# Tuning a nanobody against excinuclease ABC subunit C

The target was a sequence from bacterial excinuclease ABC subunit C, a DNA repair protein. All structures and binding effects here came from computation, not experiment.

Target: MSEALKEEAREILETLSLTSFESCYPLSRDFETVPSNPGFYAFRHRRKGILYIGIGNNLRRRFRNGHKALSWAFVDRLDSDDVRIAIVEMGRRTPLEVEYLETRMIQSARPGYNTRMK

Starting nanobody, numbered sequentially rather than by an antibody scheme: QVQLVESGGGLVRPGGSLRLSCAASGSTFIFARMGWYRQAPGKQRELVARIRLSGYTKYADSVKGRFTISRDNAKNAVYLQMNSLKPEDTAVYYCNAYNLYPRTREYWGQGTQVTVSS

Modelled complex:
């Protein structure tokens, strides 16, 4: 059962991690270039790698409404030109599959903003 | 539009070697997975080898130890080094690429003939 999902989580995480930074979506004033589709996403830093992994049913709206991980990037004084967004569309995956995939990817990558403690 | 173009096929004696190449044109994306499938006359198409973006590989049992898959992400290319060829390796070999970014898509090449004969 989960063997295929484990492999899929690896493929998605690799895509989120290793898509060239220049191909990722730049931070824009209203995220106009980001699709409004459901998806998995990662906030990518040019040098630090993945800062945060998440999911959303409308990615553009999710980011336009304010995102805590981007607030952390601002607090940490990261240059907005050095942060971009990698996206993988959710497709026809079930909610249970999506939850498993997200959890697996976060556990594997341990992004700093997902695990940040105060 | 993405096109996969195979090369390197041909006629070879048993025990010989061939190197297949496949280049993707029309894409600036990095594929989540690339691979080779083959189809012999009267048989179903079967996986030969595949390679993830990270470099992890999977081989069919019948070719393990004799074939080596590799990829060059900068060139959007995948290669199959085929050693110790046997008549049972005779088939049309198809390049395959699976993309998760920006959209989930699967691509196939036109195929290249490999014939292993005395």
């Amino acid at each position: 059962m989960s063997e295929a999902l484990k492999e899929e989580a690896r493929e998605i995480l690799e895509t989120l991690s290793l898509t060239s930074f220049e191909s990722c979506y730049p931070l824009s004033r209203d995220f106009e270039t980001v699709p409004s589709n459901p998806g998995f996403y990662a906030f990518r830093h040019r040098r630090k790698g993945i800062l945060y992994i998440g999911i959303g049913n409308n990615l553009r709206r999710r980011f336009r409404n304010g995102h805590k991980a981007l607030s952390w990037a601002f607090v940490d004084r990261l240059d907005s030109d050095d942060v971009r967004i990698a996206i993988v569309e959710m497709g026809r995956r079930t909610p249970l599959e999506v939850e498993y995939l997200e959890t697996r990817m976060i556990q594997s990558a341990r992004p700093g903003y997902n695990t940040r403690m105060k | 539009q993405v096109q996969l173009v195979e090369s390197g096929g041909g006629l070879v004696r048993p025990g010989g070697s061939l190197r297949l190449s496949c280049a993707a044109s029309g894409s600036t994306f990095i594929f989540a997975r690339m691979g080779w499938y083959r189809q012999a006359p009267g048989k179903q198409r079967e996986l030969v080898a595949r390679i993830r973006l990270s470099g992890y590989t999977k081989y069919a049992d019948s070719v393990k130890g004799r074939f080596t898959i590799s990829r060059d992400n900068a060139k959007n290319a995948v290669y199959l080094q085929m050693n110790s060829l046997k008549p049972e390796d005779t088939a049309v070999y198809y390049c395959n690429a699976y993309n998760l970014y920006p959209r989930t898509r699967e691509y196939w090449g036109q195929g290249t003939q490999v014939t292993v004969s005395s």

The binder lay against an acidic helix and a neighbouring strand. Its Arg33 formed a salt bridge with target Glu11, Arg52 with Glu7 and Glu14, and Arg103 with Glu89. Binder Ser54 hydrogen-bonded to Glu14, Leu53 rested on Leu18, and Leu100 and Tyr101 reached between the target's helix and strand.

## Trial 1: Leu53 and Leu100

Predicted target engagement waned sharply with lysine in place of binder Leu53 and isoleucine in place of Leu100. Leu53 had touched target Leu18, while Leu100 had nestled among Glu11, Ile12, Thr15 and Val88. The variant found no reliable pose, and either the new charge or the altered branching could have been responsible.

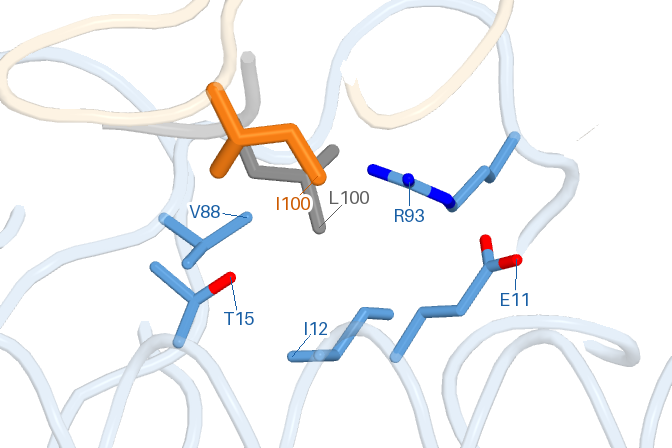
Isoleucine in place of binder Leu100 near target Ile12, Thr15 and Val88, with the old side chain gray, the new orange and target residues blue. These views use one predicted model apiece and draw its polar contacts as dashes; the description keeps to bonds found in a majority of the models.

## Trial 2: Ala32 and Arg103

For predicted binding, methionine in place of binder Ala32 with histidine in place of Arg103 was highly detrimental. Ala32 had only grazed target Thr15, whereas Arg103 had paired with Glu89. Shorter, mostly neutral histidine is a poor substitute in salt bridges, but with no dependable pose, methionine remained a suspect too.

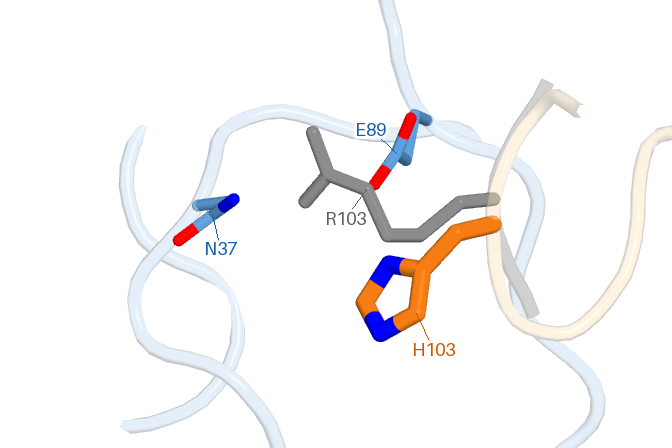
Histidine in place of binder Arg103, with target Asn37 and Glu89.

## Trial 3: Leu53 and Leu100

With arginine in place of binder Leu53 and phenylalanine in place of Leu100, modelled binding was far worse than that of the running best. No convincing complex emerged. Charge beside target Leu18, a ring beside Ile12 and Val88, or both may have disrupted the leucines' packing.

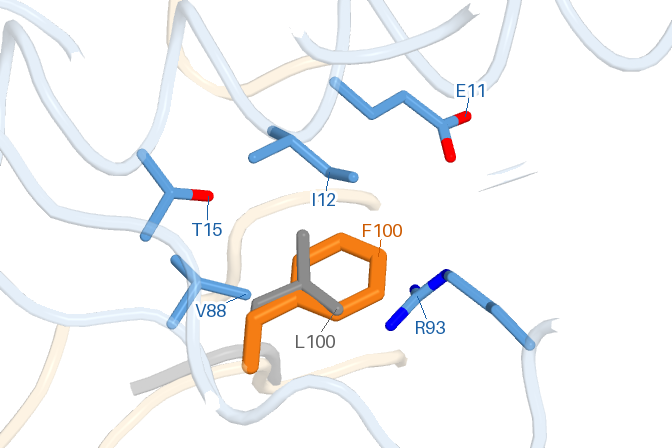
Phenylalanine in place of binder Leu100, with target Ile12, Thr15 and Val88.

## Trial 4: Leu53

The computed verdict on tyrosine in place of binder Leu53 was much weaker binding. This mutation alone left the pose uncertain, suggesting that the spot against target Leu18 suited leucine's shape better than a broad ring.

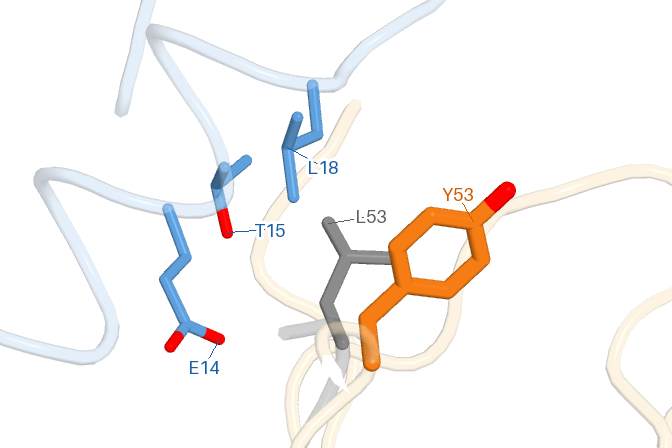
Tyrosine in place of binder Leu53, with target Glu14, Thr15 and Leu18.

## Trial 5: Leu100

Glutamine in place of Leu100 yielded a binder predicted to grip less firmly than the running best. Its placement was unresolved, but a polar amide probably made a poor partner for target Ile12 and Val88, which leucine had covered.

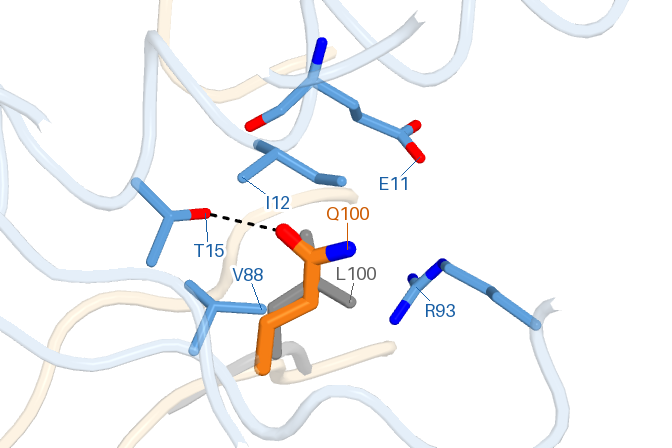
Glutamine in place of binder Leu100, with target Ile12, Thr15 and Val88.

## Trial 6: Ile30

Predicted engagement intensified with serine in place of binder Ile30. Neither residue touched the target consistently, so any effect was presumably indirect. Elsewhere, binder Tyr101 gained contact with target Thr15, Pro102 made a backbone-to-backbone hydrogen bond with Glu89, and Thr104 hydrogen-bonded to Arg93. Ser30 was carried forward.

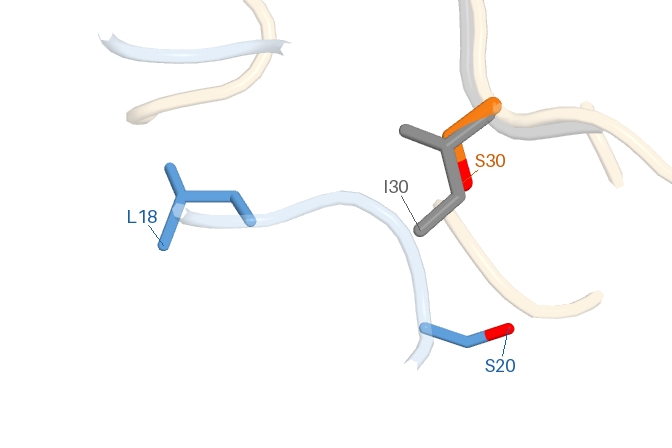
Serine in place of binder Ile30, with target Leu18 and Ser20.

## Trial 7: Arg33 and Leu53

Histidine in place of binder Arg33 plus phenylalanine in place of Leu53 was very harmful to modelled binding, and no trustworthy pose remained. The pair removed the arginine that bridged to target Glu11 and put a ring where leucine had met Leu18; their effects could not be separated.

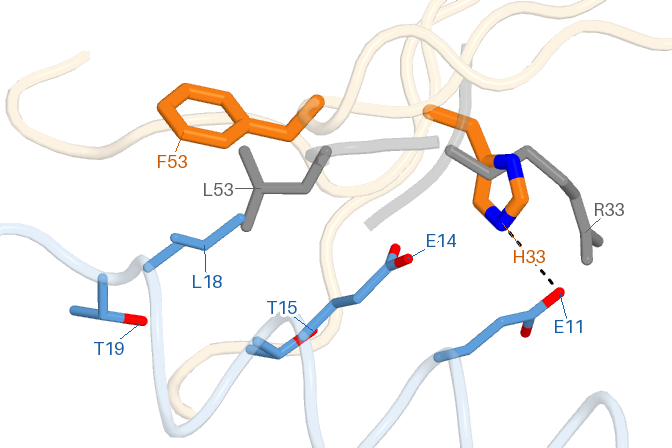
Histidine in place of binder Arg33 and phenylalanine in place of Leu53, with target Glu11, Glu14 and Leu18.

## Trial 8: Arg33

Expected binding with glycine in place of binder Arg33 fell far below that of the running best. The variant could not be placed with confidence. Glycine offered neither the charge nor the side-chain packing that arginine had presented to target Glu11, a plausible reason for the decline.

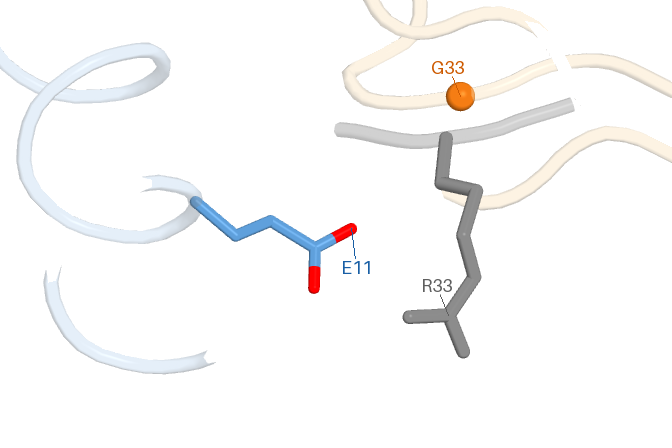
Glycine in place of binder Arg33, with target Glu11.

## Trial 9: Tyr98

With glutamine in place of binder Tyr98, the predicted binding worsened. Tyrosine had brushed target Glu8 and Glu11; neutral glutamine made no lasting contact. Binder Ser54 also lost its backbone hydrogen bond to Glu14, hinting at a shift elsewhere in the interface.

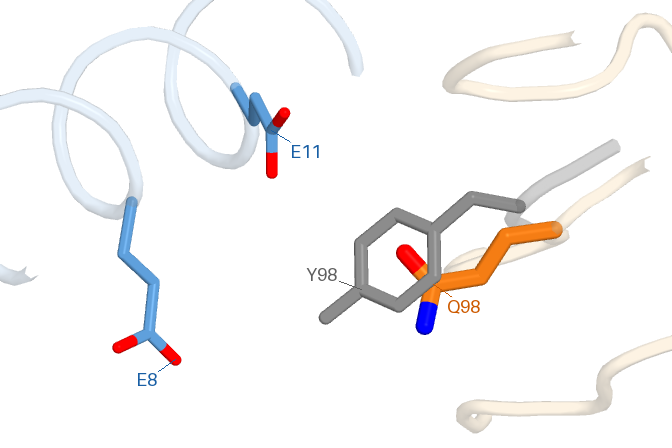
Glutamine in place of binder Tyr98, with target Glu8 and Glu11.

## Trial 10: Tyr98 and Leu100

Phenylalanine in place of Tyr98 and proline in place of Leu100 gave a binder expected to hold on much less firmly. No clear pose formed. Phenylalanine removed a hydroxyl near the target's acidic helix, while proline could have bent the loop and withdrawn packing from target Ile12 and Val88.

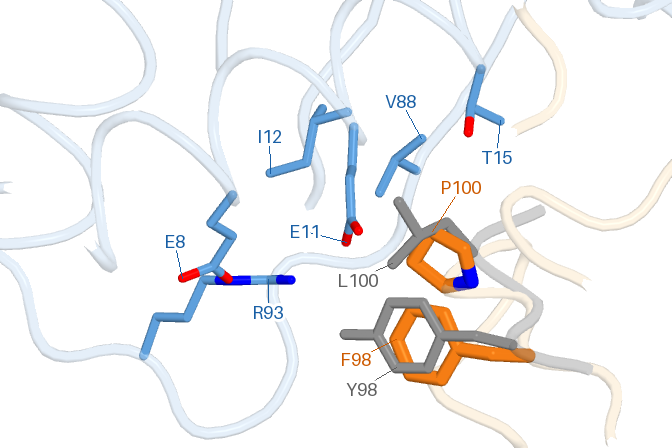
Phenylalanine in place of binder Tyr98 and proline in place of Leu100, with target Glu8, Glu11, Ile12 and Val88.

## Trial 11: Arg52

Modelled engagement dropped steeply with lysine in place of binder Arg52. Arginine had bridged target Glu7 and Glu14 despite the like charge of nearby Arg10. Lysine kept the charge but gave no settled pose, suggesting that arginine's reach and broad, forked tip mattered.

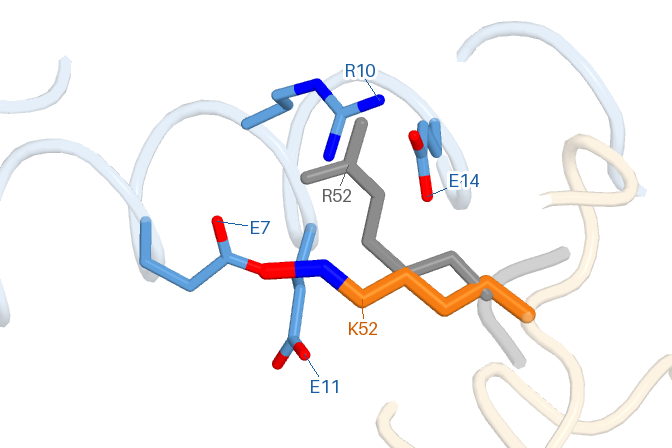
Lysine in place of binder Arg52, with target Glu7, Arg10 and Glu14.

## Trial 12: Arg33 and Arg50

Serine in place of binder Arg33 with glycine in place of Arg50 was severely detrimental to predicted binding. Arg33 had paired with target Glu11, and Arg50 had skimmed Glu7. The pose became uncertain, consistent with stripping positive charge from opposite an acidic helix, though neither mutation was isolated.

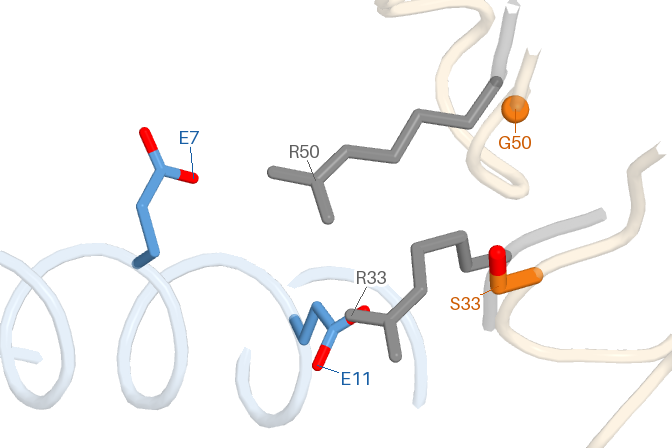
Serine in place of binder Arg33 and glycine in place of Arg50, with target Glu7 and Glu11.

## Trial 13: Tyr98

Computed binding with tryptophan in place of binder Tyr98 was much poorer than that of the running best. The larger ring did not sustain even tyrosine's light touch on target Glu8 and Glu11. That small difference did not explain so large a drop.

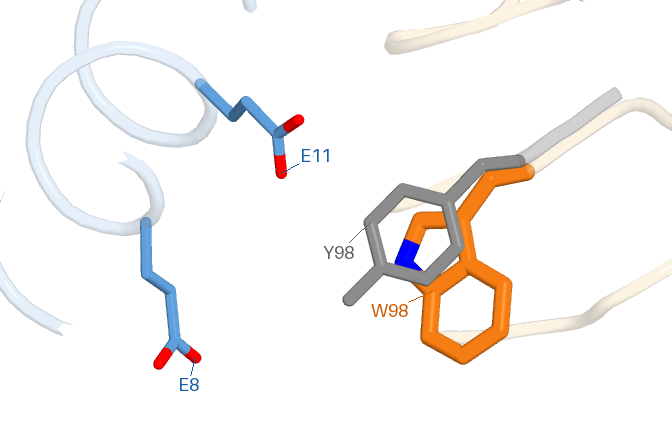
Tryptophan in place of binder Tyr98, with target Glu8 and Glu11.

## Trial 14: Tyr98 and Asn99

For arginine in place of both binder Tyr98 and Asn99, the prediction was greatly improved binding. Arg98 formed salt bridges with target Glu8 and Glu11, which tyrosine had scarcely reached, despite lying near positive Arg93. Position 99 made no persistent contact before or after.

Binder Arg52 gained packing against target Glu7, and Tyr101 against Ser23, while Tyr101 left Thr15 and Ala86 and Pro102 lost its bond to Glu89. Charge pairing was a likely explanation, but neither arginine was tested alone. Both were carried forward.

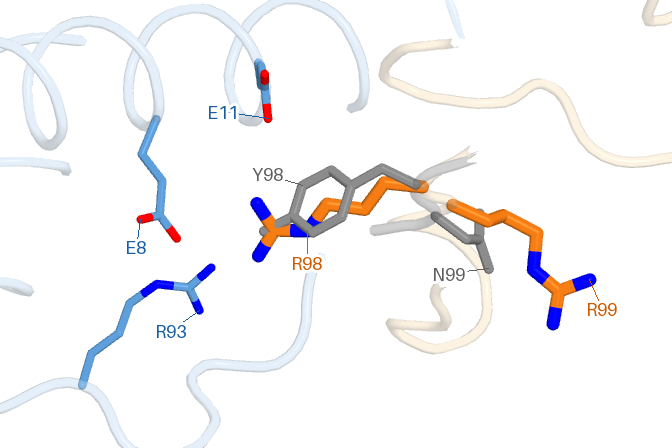
Arginine in place of binder Tyr98 and Asn99, with target Glu8, Glu11 and Arg93.

## Trial 15: Leu100

Phenylalanine in place of binder Leu100 gave a far looser predicted grip than the running best. The ring met the same target residues, Glu11, Ile12, Thr15 and Val88, but binder Arg98 lost its salt bridge to Glu8. The extra bulk may have nudged the loop out of position.

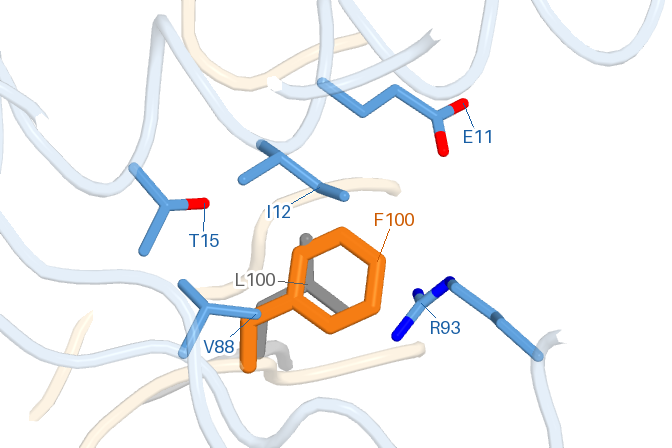
Phenylalanine in place of binder Leu100, with target Glu11, Ile12, Thr15 and Val88.

## Trial 16: Leu53

Expected engagement waned with isoleucine in place of binder Leu53. Contact with target Leu18 survived, but binder Ser54 lost its backbone hydrogen bond to Glu14, and Arg98 its bridge to Glu8. Branching closer to the backbone may have altered how the binder sat.

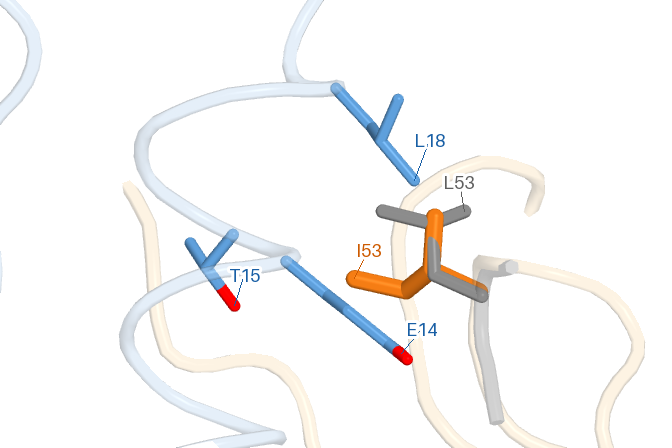
Isoleucine in place of binder Leu53, with target Glu14, Thr15 and Leu18.

## Trial 17: Leu53 and Tyr101

Alanine in place of binder Leu53 with proline in place of Tyr101 badly hurt modelled binding, leaving no credible pose. Leucine had covered target Leu18, while tyrosine had lain against Thr19, Ser23, Tyr25 and Ile87 and hydrogen-bonded to Ser23's backbone. Both replacements offered less surface, so either could have contributed.

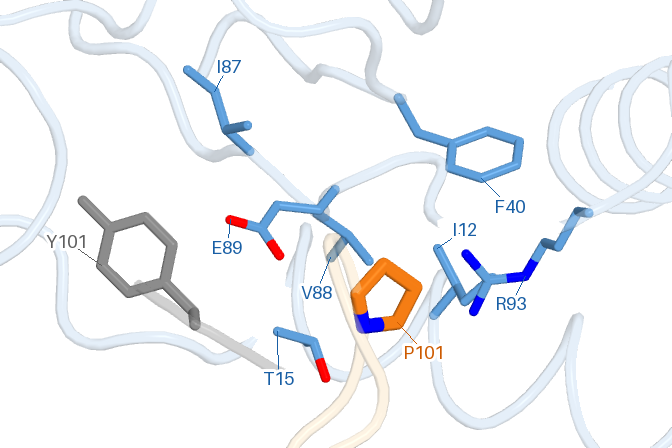
Proline in place of binder Tyr101, laid onto the earlier design's pose, with target Ile12, Thr15, Ile87 and Val88.

## Trial 18: Phe29

With arginine in place of binder Phe29, predicted binding was worse than that of the running best. The ring had rested on target Ser23, whereas arginine merely grazed Tyr25 and found no acidic partner. Binder Tyr101 regained contact with Ala86, evidently too little to compensate.

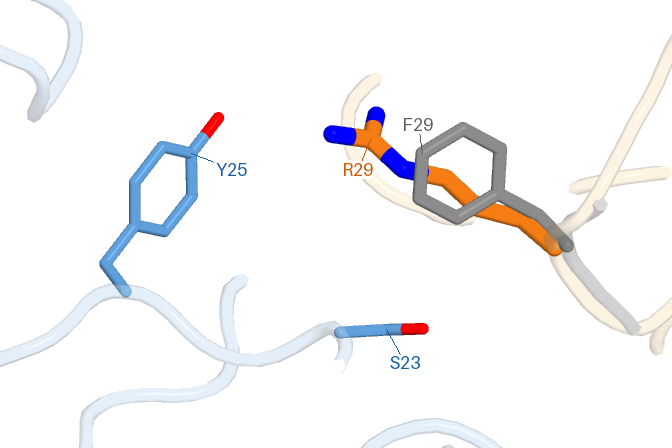
Arginine in place of binder Phe29, with target Ser23 and Tyr25.

## Trial 19: Ser54 and Leu100

The computed verdict on asparagine in place of binder Ser54 with proline in place of Leu100 was far weaker binding. No reliable complex formed. Serine had hydrogen-bonded to target Glu14 through both side chain and backbone, and leucine had packed between helix and strand; disturbing either could have been costly.

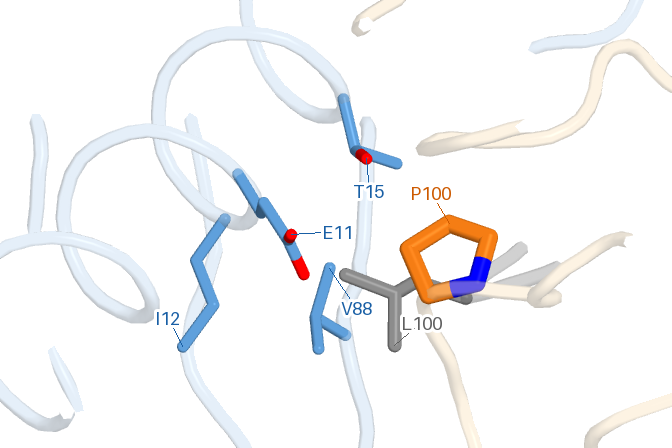
Proline in place of binder Leu100, laid onto the earlier design's pose, with target Glu11, Ile12, Thr15 and Val88.

## What this target wants

The best design, from trial 14, carried Ser30, Arg98 and Arg99. It had a confidently modelled interface and was predicted to bind far better than the starting nanobody.

Final nanobody: QVQLVESGGGLVRPGGSLRLSCAASGSTFSFARMGWYRQAPGKQRELVARIRLSGYTKYADSVKGRFTISRDNAKNAVYLQMNSLKPEDTAVYYCNARRLYPRTREYWGQGTQVTVSS

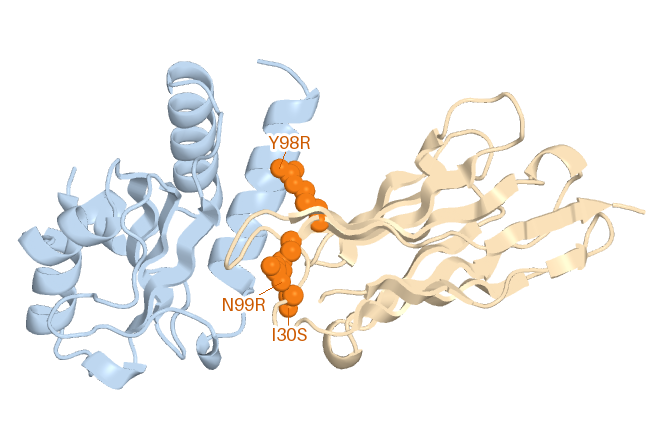
The whole final complex, with the target pale blue, the binder pale orange and side chains that differ from the start as orange spheres.

The predictions favor arginines facing the target's glutamates: binder Arg33 at Glu11, Arg52 at Glu7 and Glu14, Arg98 (tested only alongside Arg99) at Glu8 and Glu11, and Arg103 at Glu89. The favored design also has serine at binder position 30 and keeps Ser54 bonded to target Glu14.

For packing, they favor binder Leu53 against target Leu18, Leu100 against Ile12 and Val88, and the aromatic Phe29 and Tyr101 around Ser23. Support for Ser54, Tyr101 and Arg103 comes only from contacts and paired mutations.

They argue against removing the binder's bridging arginines, adding charge at position 29, or giving either leucine a ring or polar side chain. Even conservative swaps, lysine at 52 and isoleucine at 53, weakened predicted binding.